# Nanobody variants against a RusA family endodeoxyribonuclease

The target was a RusA family crossover junction endodeoxyribonuclease from Alphaproteobacteria, or possibly one domain of it. The nanobody's site consisted mostly of loops. All structures and outcomes here were computed, and none was tested experimentally.

Target sequence: MWPELPIEFNVVGTPVSAQSKNTRAKAEWQEKVLAAAQSEVGYERWALMEERLSVSMYYFPQDPMPGDVDNIVKLTLDALAPNIYTEDHLIDRILVQRFNPEVSFSFADPSDTLVEAMTIGSPVLYVCIDEAPLRDLAQ

Starting nanobody: EVQLVESGGGLVQPGRSLTLSCAASGSISDTDIMGWYRQAPGKQRELVAALKGDETKYADSVKGRFTISRDNAKNSIYLQMNSLRPEDTALYYCARNIIGGENGLYWGQGTQVTVSS

Modelled complex:
């Protein structure tokens, strides 16, 4: 069964930086990411093999996040290959945004999965894998 | 160690047929994605055909001419290439995407197919 896009899922927990020296924490984060994604797509669906991809990540920390927002990215994307997409070179666009607890925000027309992320409660990472280029680029 | 060994490439005339073989180490699982890719000089590598369990997928350029199949007893996949055209000339790679166990994407060394008069 060929996978449908977008693929959306939530990962409960605190992302770990690729630069962390805590190898167990890095492995545990990657296991959580893959488990959440695999639960959404199942084992009967195909990995994305030739599509150009956009990956969006919204992170809702429990406390104001220390360090740089891009620390979320590398281990999270690495965990998804090759099960969800075969290779990281398929990704043309990455969006990552953190929403520290003191920040007010609202989403226009959020998906059911994104609404669920906000209902689960922090810390949680919302992930969406979709086709690239996005439709909105030609304004 | 996961290993893939391709064979069966060669020089053939347009309109003729070839069968490529890829022997995999260890048993092929129904969750594995087995595939054939090809890369022509100056071009990007492209998917030709893939299988997962009983499901198959083909690039549009090869539909109706190429058939991917597997033989689980021999831990092998095959690409039957009929009605070969000069534009099918490429280095053909076997690929295996293992989910679980030795999780990863694994590639063979490639076998050359040349279609020329």
């Amino acid at each position: 069964m060929w996978p449908e896009l977008p693929i959306e899922f939530n990962v409960v927990g605190t992302p770990v930086s690729a630069q962390s020296k805590n190898t167990r924490a890095k492995a545990e984060w990657q296991e959580k990411v893959l488990a959440a994604a695999q639960s959404e797509v199942g084992y009967e669906r195909w990995a994305l093999m030739e599509e150009r991809l956009s990956v969006s990540m919204y992170y809702f920390p429990q406390d104001p996040m220390p360090g740089d927002v891009d620390n979320i990215v590398k281990l999270t994307l690495d965990a998804l290959a090759p099960n969800i997409y075969t290779e990281d070179h398929l990704i043309d666009r990455i969006l990552v945004q953190r929403f520290n607890p003191e920040v007010s925000f609202s989403f226009a027309d959020p998906s059911d999965t994104l609404v669920e992320a906000m209902t689960i409660g922090s810390p949680v990472l919302y992930v969406c894998i979709d086709e690239a280029p996005l439709r909105d680029l030609a304004q | 160690e996961v290993q893939l060994v391709e064979s069966g490439g060669g020089l053939v005339q347009p309109g003729r047929s070839l069968t490529l073989s890829c022997a995999a180490s260890g048993s092929i699982s129904d969750t594995d994605i087995m595939g054939w890719y090809r890369q022509a000089p100056g071009k990007q590598r492209e998917l030709v055909a893939a299988l997962k369990g009983d499901e198959t997928k083909y690039a549009d350029s090869v539909k109706g001419r190429f058939t991917i199949s597997r033989d689980n007893a021999k831990n092998s996949i095959y690409l039957q290439m009929n009605s070969l055209r000069p534009e099918d000339t490429a280095l053909y790679y076997c690929a295996r995407n293992i989910i679980g166990g030795e999780n990863g994407l694994y590639w063979g060394q490639g076998t050359q197919v040349t279609v020329s008069s």

Numbering is sequential along each chain and follows no antibody scheme. Initially, the nanobody's CDR1 and CDR2 gathered around target W46 and M49, while CDR3 lay against target P82 and N83. Each variant was made from and compared with the current lead, at first the starting nanobody.

## K52Q and N97I

K52Q in CDR2 with N97I in CDR3 made predicted binding much weaker. Binder K52 had hydrogen-bonded to the backbone of target Y43 and lain along target E44, R45 and W46, while binder N97 had bonded to the backbone of target P82. The variant gave no reliable pose, and the two effects could not be separated.

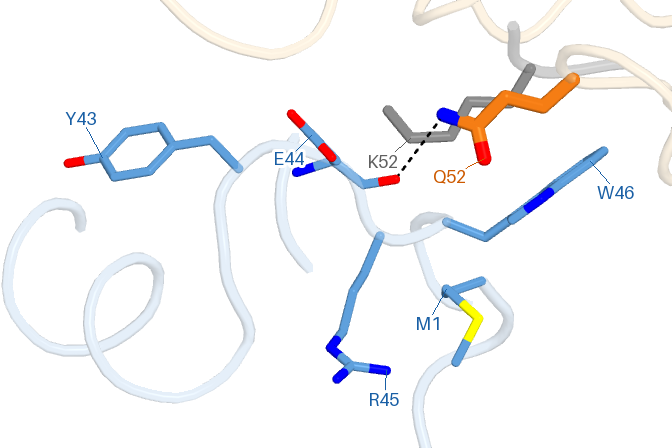
K52Q is shown with the old side chain in gray, the new in orange, and target M1 and Y43 to W46 in blue. In every panel, a dashed line is a polar contact in that particular model; only those that persist from model to model count as bonds in the text.

## K52L and N103L

Pairing K52L with N103L in CDR3 was strongly disfavored by the calculation. Leucine side chains cannot make the hydrogen bonds that binder K52 and N103 had made to target Y43 and N83, respectively. That loss may have mattered, but the complex was too uncertain to tell.

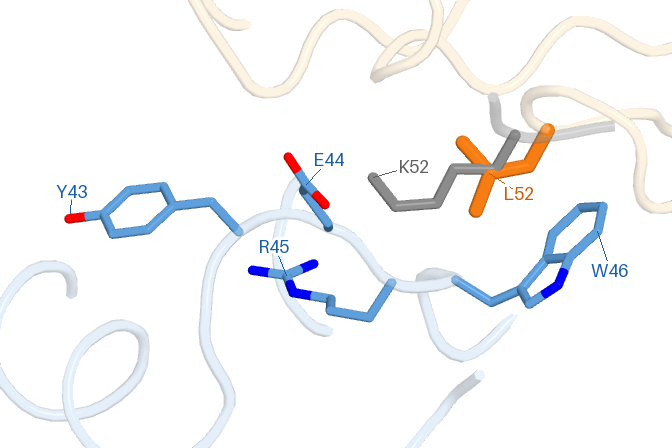
K52L is shown beside target Y43, E44, R45 and W46.

## K52R and K57R

With K52R and K57R, both in CDR2, predicted affinity was far lower. Binder K57 had rested on target W2 and W46 and formed a salt bridge with E50. No dependable pose emerged although both charges were retained, suggesting that shape mattered at one or both positions.

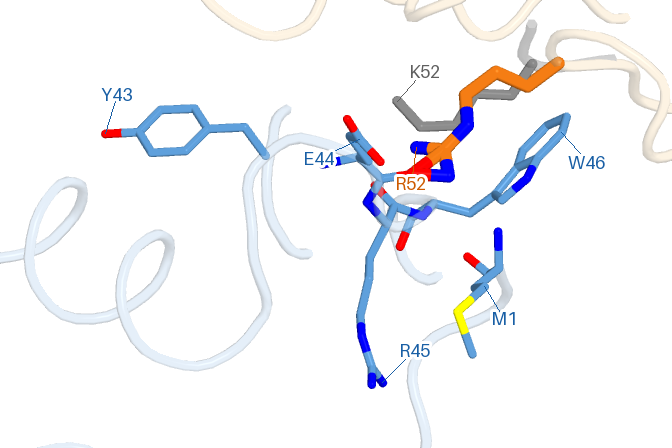
K52R is shown with target M1 and Y43 to W46.

## I33P

I33P in CDR1 gave much weaker predicted binding. The isoleucine had nestled against target W46, A47 and M49, whereas the proline variant could not be placed confidently. Proline probably covered this hydrophobic patch poorly and may also have strained the backbone.

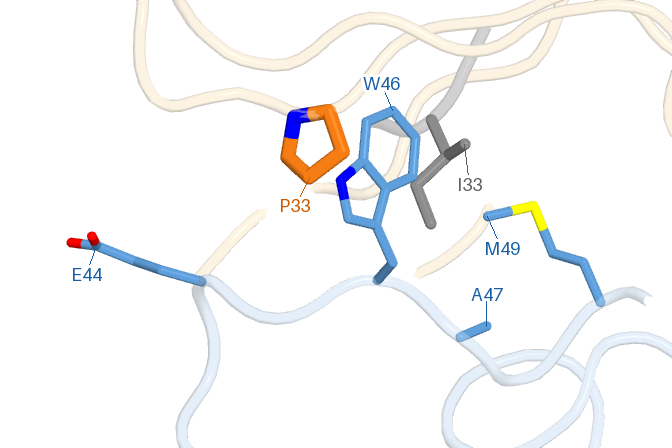
I33P is shown near target E44, W46, A47 and M49.

## A50L and E55W

The CDR2 pair A50L and E55W was heavily disfavored by the calculation. Binder A50 had sat against target W46 and M49, and binder E55 had hydrogen-bonded to target W46 and the M1 backbone. Crowding or lost hydrogen bonds could explain the result, but there was no trustworthy pose to distinguish them.

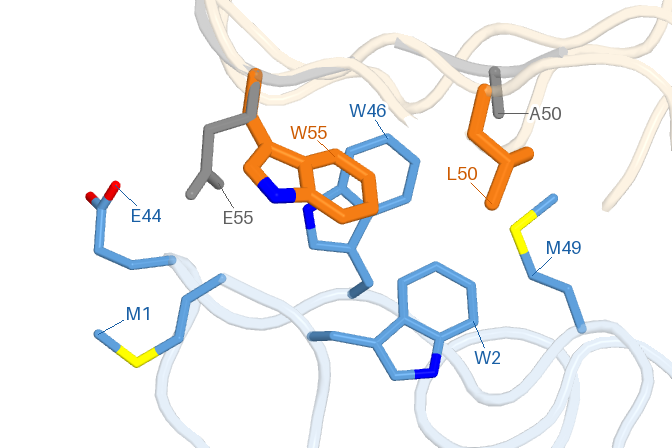
E55W and A50L are overlaid on the earlier design's pose, near target M1, W46 and M49.

## K57T and N97T

Predicted affinity for K57T with N97T was far lower. Threonine could not preserve the salt bridge from binder K57 to target E50, and may have been too short to bond with target P82 as N97 had. The new contacts remained uncertain.

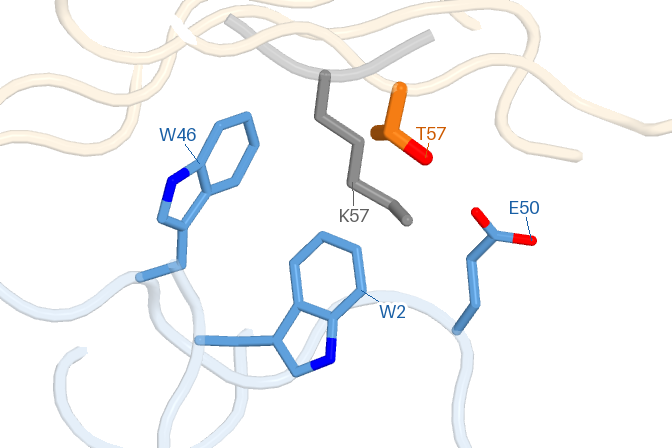
K57T is shown with target W2, W46 and E50.

## N103D and G104I

N103D and G104I, neighbors in CDR3, left predicted binding much weaker. Binder N103 had hydrogen-bonded to target N83, and G104 had only grazed target P82. The added charge or the loss of glycine's flexibility might have upset the loop, though no reliable structure was available to check.

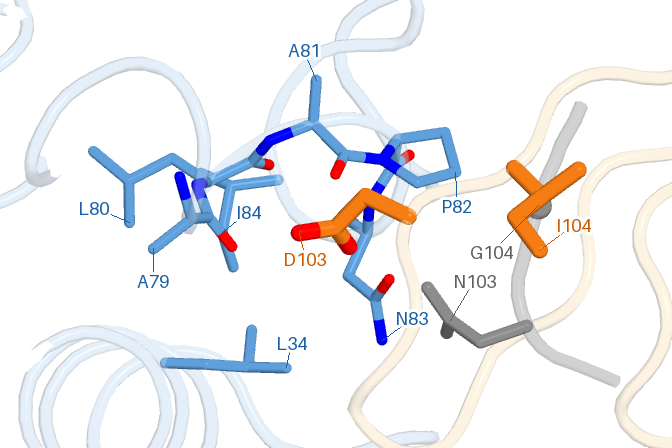
N103D and G104I are superimposed on the earlier design's pose, beside target L34 and A79 to I84.

## A50Y

A50Y alone was strongly disfavored by the calculation. The alanine's methyl group had fitted against target W46 and M49, and the variant had no convincing placement. There was probably too little room for an aromatic ring.

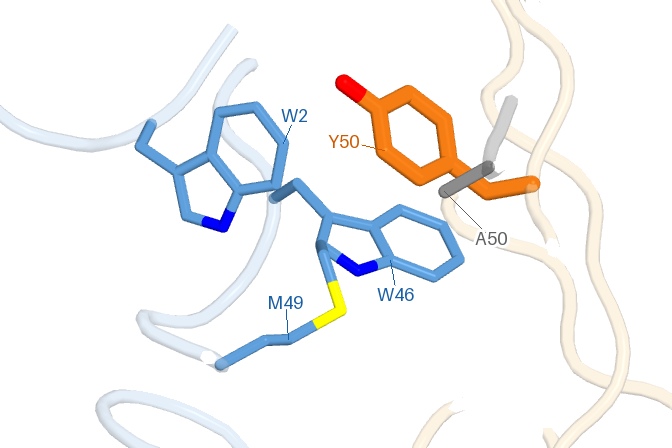
A50Y is shown among target W2, W46 and M49.

## I33F and L51M

Combining I33F with L51M in CDR2 gave far lower predicted affinity. Binder I33 had contacted target W46, A47 and M49, while L51 had scarcely reached W46. A poorly fitting phenylalanine was plausible, but the pose was uncertain and neither mutation was tested alone.

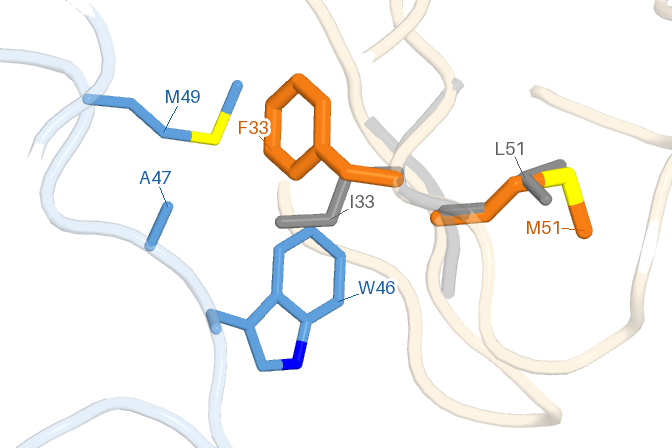
I33F and L51M are laid over the earlier design's pose, with target W46, A47 and M49.

## N97I and E102R

With N97I and E102R in CDR3, predicted binding was much stronger, and this variant became the current lead. Binder I97 gave up the hydrogen bond to target P82 but packed against both P82 and T86. Binder E102 had lacked a steady contact, and R102 only brushed target A27.

Elsewhere, binder T31 met target Y43, and binder G100 and G101 gained backbone hydrogen bonds to target N83. Binder N103 lost its bond to N83, and L105 its contact with T86. CDR3 seemed to have settled into a better fit, though neither mutation could be credited alone. N97I had fared badly alongside K52Q, so a poor pair need not rule out both its members.

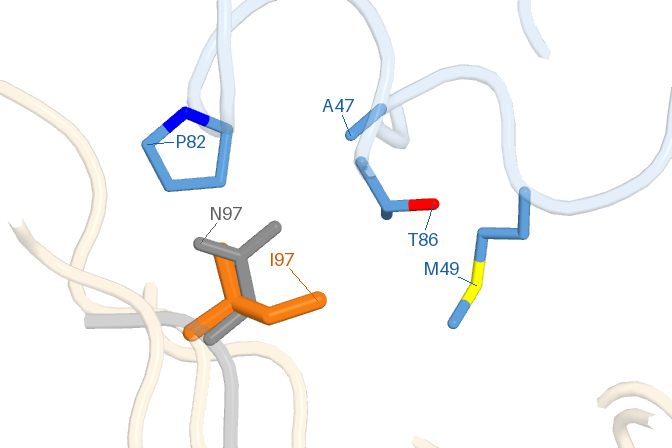
N97I is shown with target A47, M49, P82 and T86.

## I99N

I99N in CDR3 lowered predicted affinity. The isoleucine had leaned on target Y43 and N83, and asparagine kept the Y43 contact while hydrogen-bonding to N83. The backbone of binder I98 also bonded to N83, but those of G100 and G101 no longer did. The new bonds apparently displaced a better arrangement.

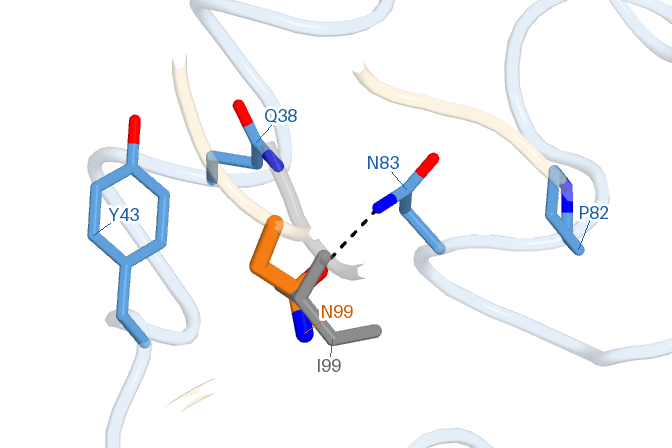
I99N is shown near target Q38, Y43, P82 and N83.

## I33L and L51I

The swaps I33L and L51I were sharply disfavored by the calculation. Both preserved size and hydrophobicity, yet no credible pose resulted. Branching may have mattered, either where binder I33 met target W46, A47 and M49 or in how L51 supported CDR2.

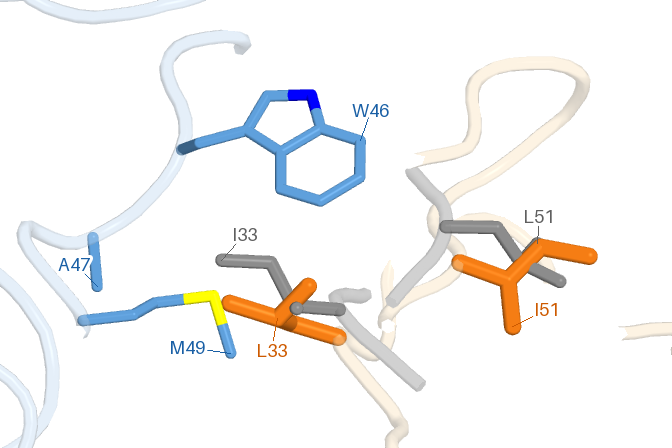
I33L and L51I are shown beside target W46, A47 and M49.

## G101F

G101F in CDR3 gave higher predicted affinity and joined N97I and E102R in the current lead. Binder F101 kept glycine's backbone hydrogen bond to target N83, and its ring added no steady contact. Meanwhile, binder R102 gained packing and a salt bridge with target E31, and framework L47 reached target E50, so the benefit may have been indirect.

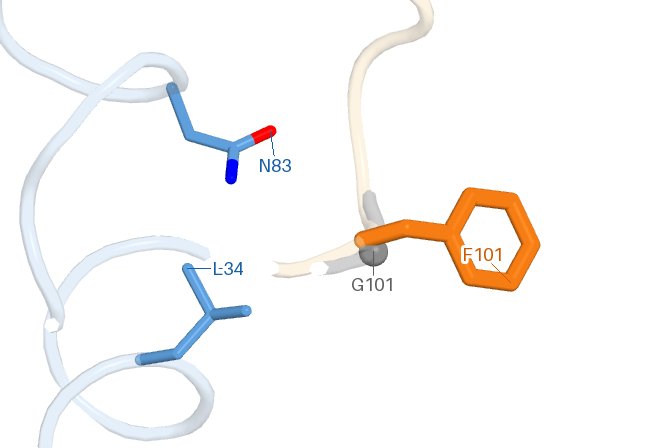
G101F is shown with target L34 and N83.

## K52Y

Predicted binding with K52Y was weaker. Tyrosine still lay along target E44, R45 and W46, but its hydrogen bond went to the backbone of target R45 instead of Y43. Binder Q44 and I99 gained contacts, while binder T31, K57 and R102 lost packing against target Y43, W46 and E31, respectively. The ring may have nudged the wider interface into a poorer fit.

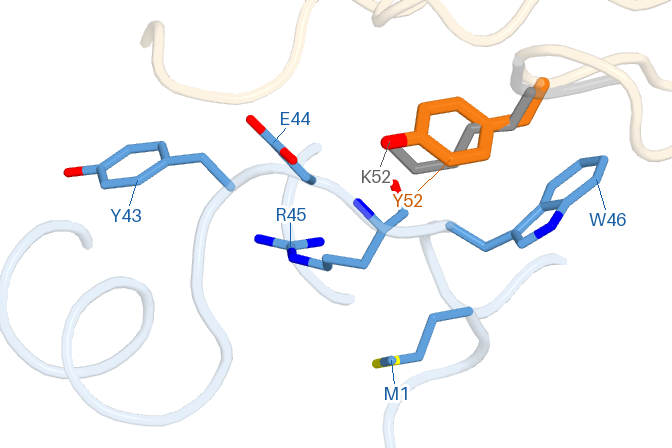
K52Y is shown alongside target M1 and Y43 to W46.

## A59K

A59K in CDR2 left predicted affinity about the same and was not carried forward. Alanine had only skimmed target E50, and lysine found no lasting partner, although binder R102 lost its packing against target E31. A nearby opposite charge was evidently not enough to create a salt bridge.

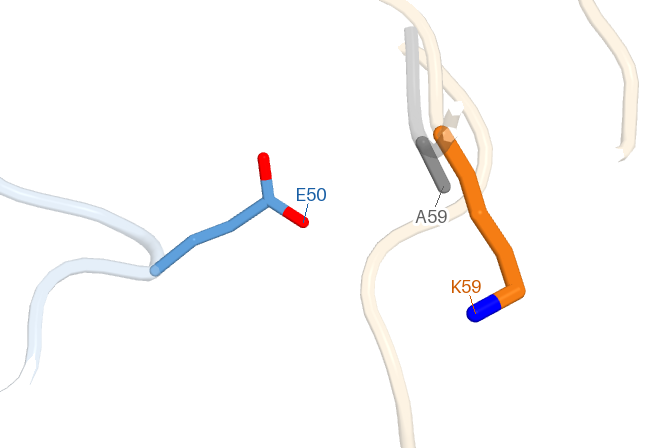
A59K is shown with target E50.

## I33N

I33N made predicted binding far weaker. It put a polar amide where isoleucine had covered target W46, A47 and M49, and the complex could not be modelled with confidence. Together with the other mutations here, this suggested a need for both isoleucine's hydrophobicity and its shape.

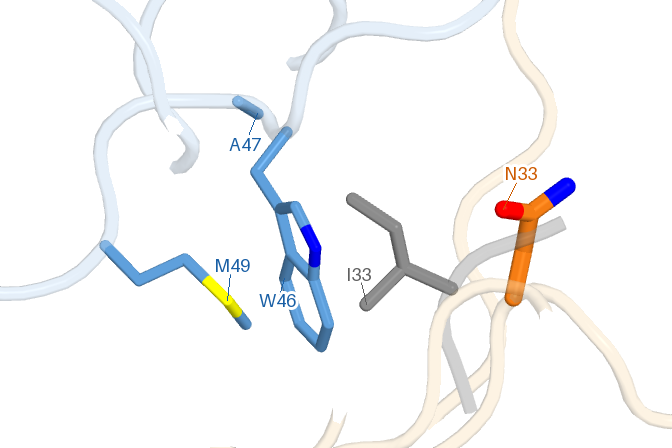
I33N is overlaid on the earlier design's pose, with target W46, A47 and M49.

## N103M

N103M was strongly disfavored by the calculation. In the current lead, binder N103 made only glancing contact with target P82, and the variant yielded no reliable pose. The contacts did not explain so large an effect.

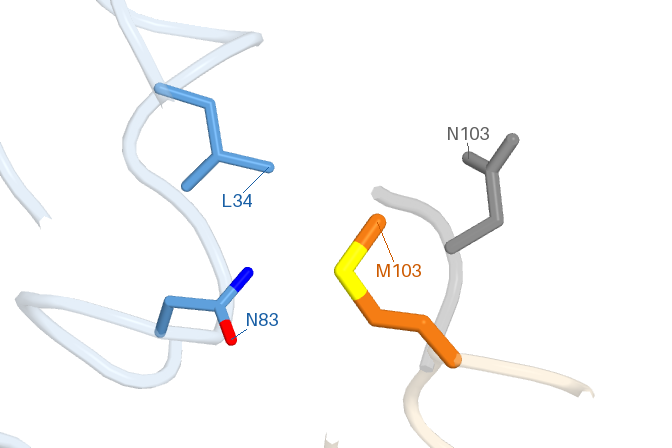
N103M is superimposed on the earlier design's pose, near target L34 and N83.

## R102L

With R102L, predicted affinity was higher, making this variant the current lead. Arginine had lain against target Q30, E31 and L34, with a hydrogen bond to Q30 and a salt bridge to E31. Leucine gave up those polar interactions and packed against target Q30, L34 and A79. A compact hydrophobic group probably suited this helical patch better, since exposed polar interactions must compete with water.

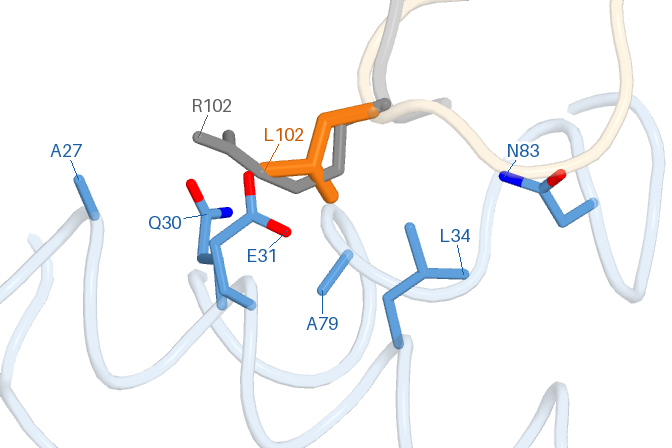
R102L is shown with target Q30, E31, L34 and A79.

## N97I, G101F and E102L together

The best design overall carried N97I, G101F and E102L, the last by way of arginine. Its predicted binding was much stronger than that of the starting nanobody, and its interface was modelled with confidence.

Final nanobody: EVQLVESGGGLVQPGRSLTLSCAASGSISDTDIMGWYRQAPGKQRELVAALKGDETKYADSVKGRFTISRDNAKNSIYLQMNSLRPEDTALYYCARIIIGFLNGLYWGQGTQVTVSS

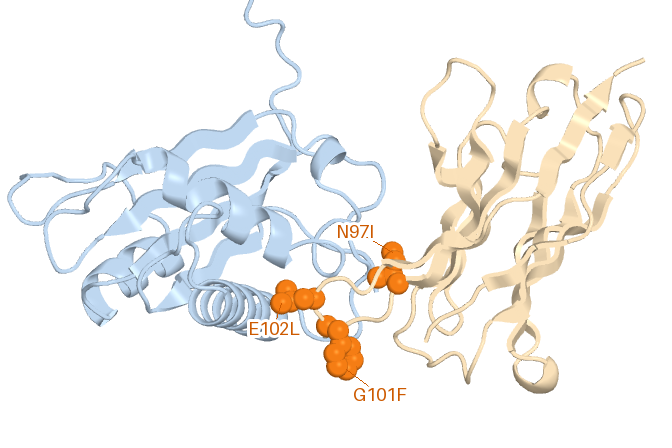
The whole final complex is shown with the target in pale blue, the binder in pale orange and the side chains that differ from the start as orange spheres.

## What this target wants from a binder

Around target W46 and M49, the predictions favored a close fit, with isoleucine at binder position 33, a small side chain at 50 and framework L47 alongside. Polar contacts bordered this patch: binder K52 to the target Y43 backbone, binder E55 to target M1 and W46, and binder K57 to target E50. Binder R45, never varied, formed a salt bridge with target E87.

In CDR3, they favored a design with hydrophobic side chains: I97 on target P82 and T86, I99 on target Y43, L102 on target Q30, L34 and A79, and L105 on target P82 and E87. Phenylalanine was preferred to glycine at 101, with the backbone at 100 and 101 hydrogen-bonded to target N83.

The predictions argued against replacing binder I33, K52 or N103, enlarging A50, or putting asparagine at 99. Mutations at binder L51, E55, K57 and G104 were disfavored too, but were tested only in pairs, leaving their individual requirements less certain.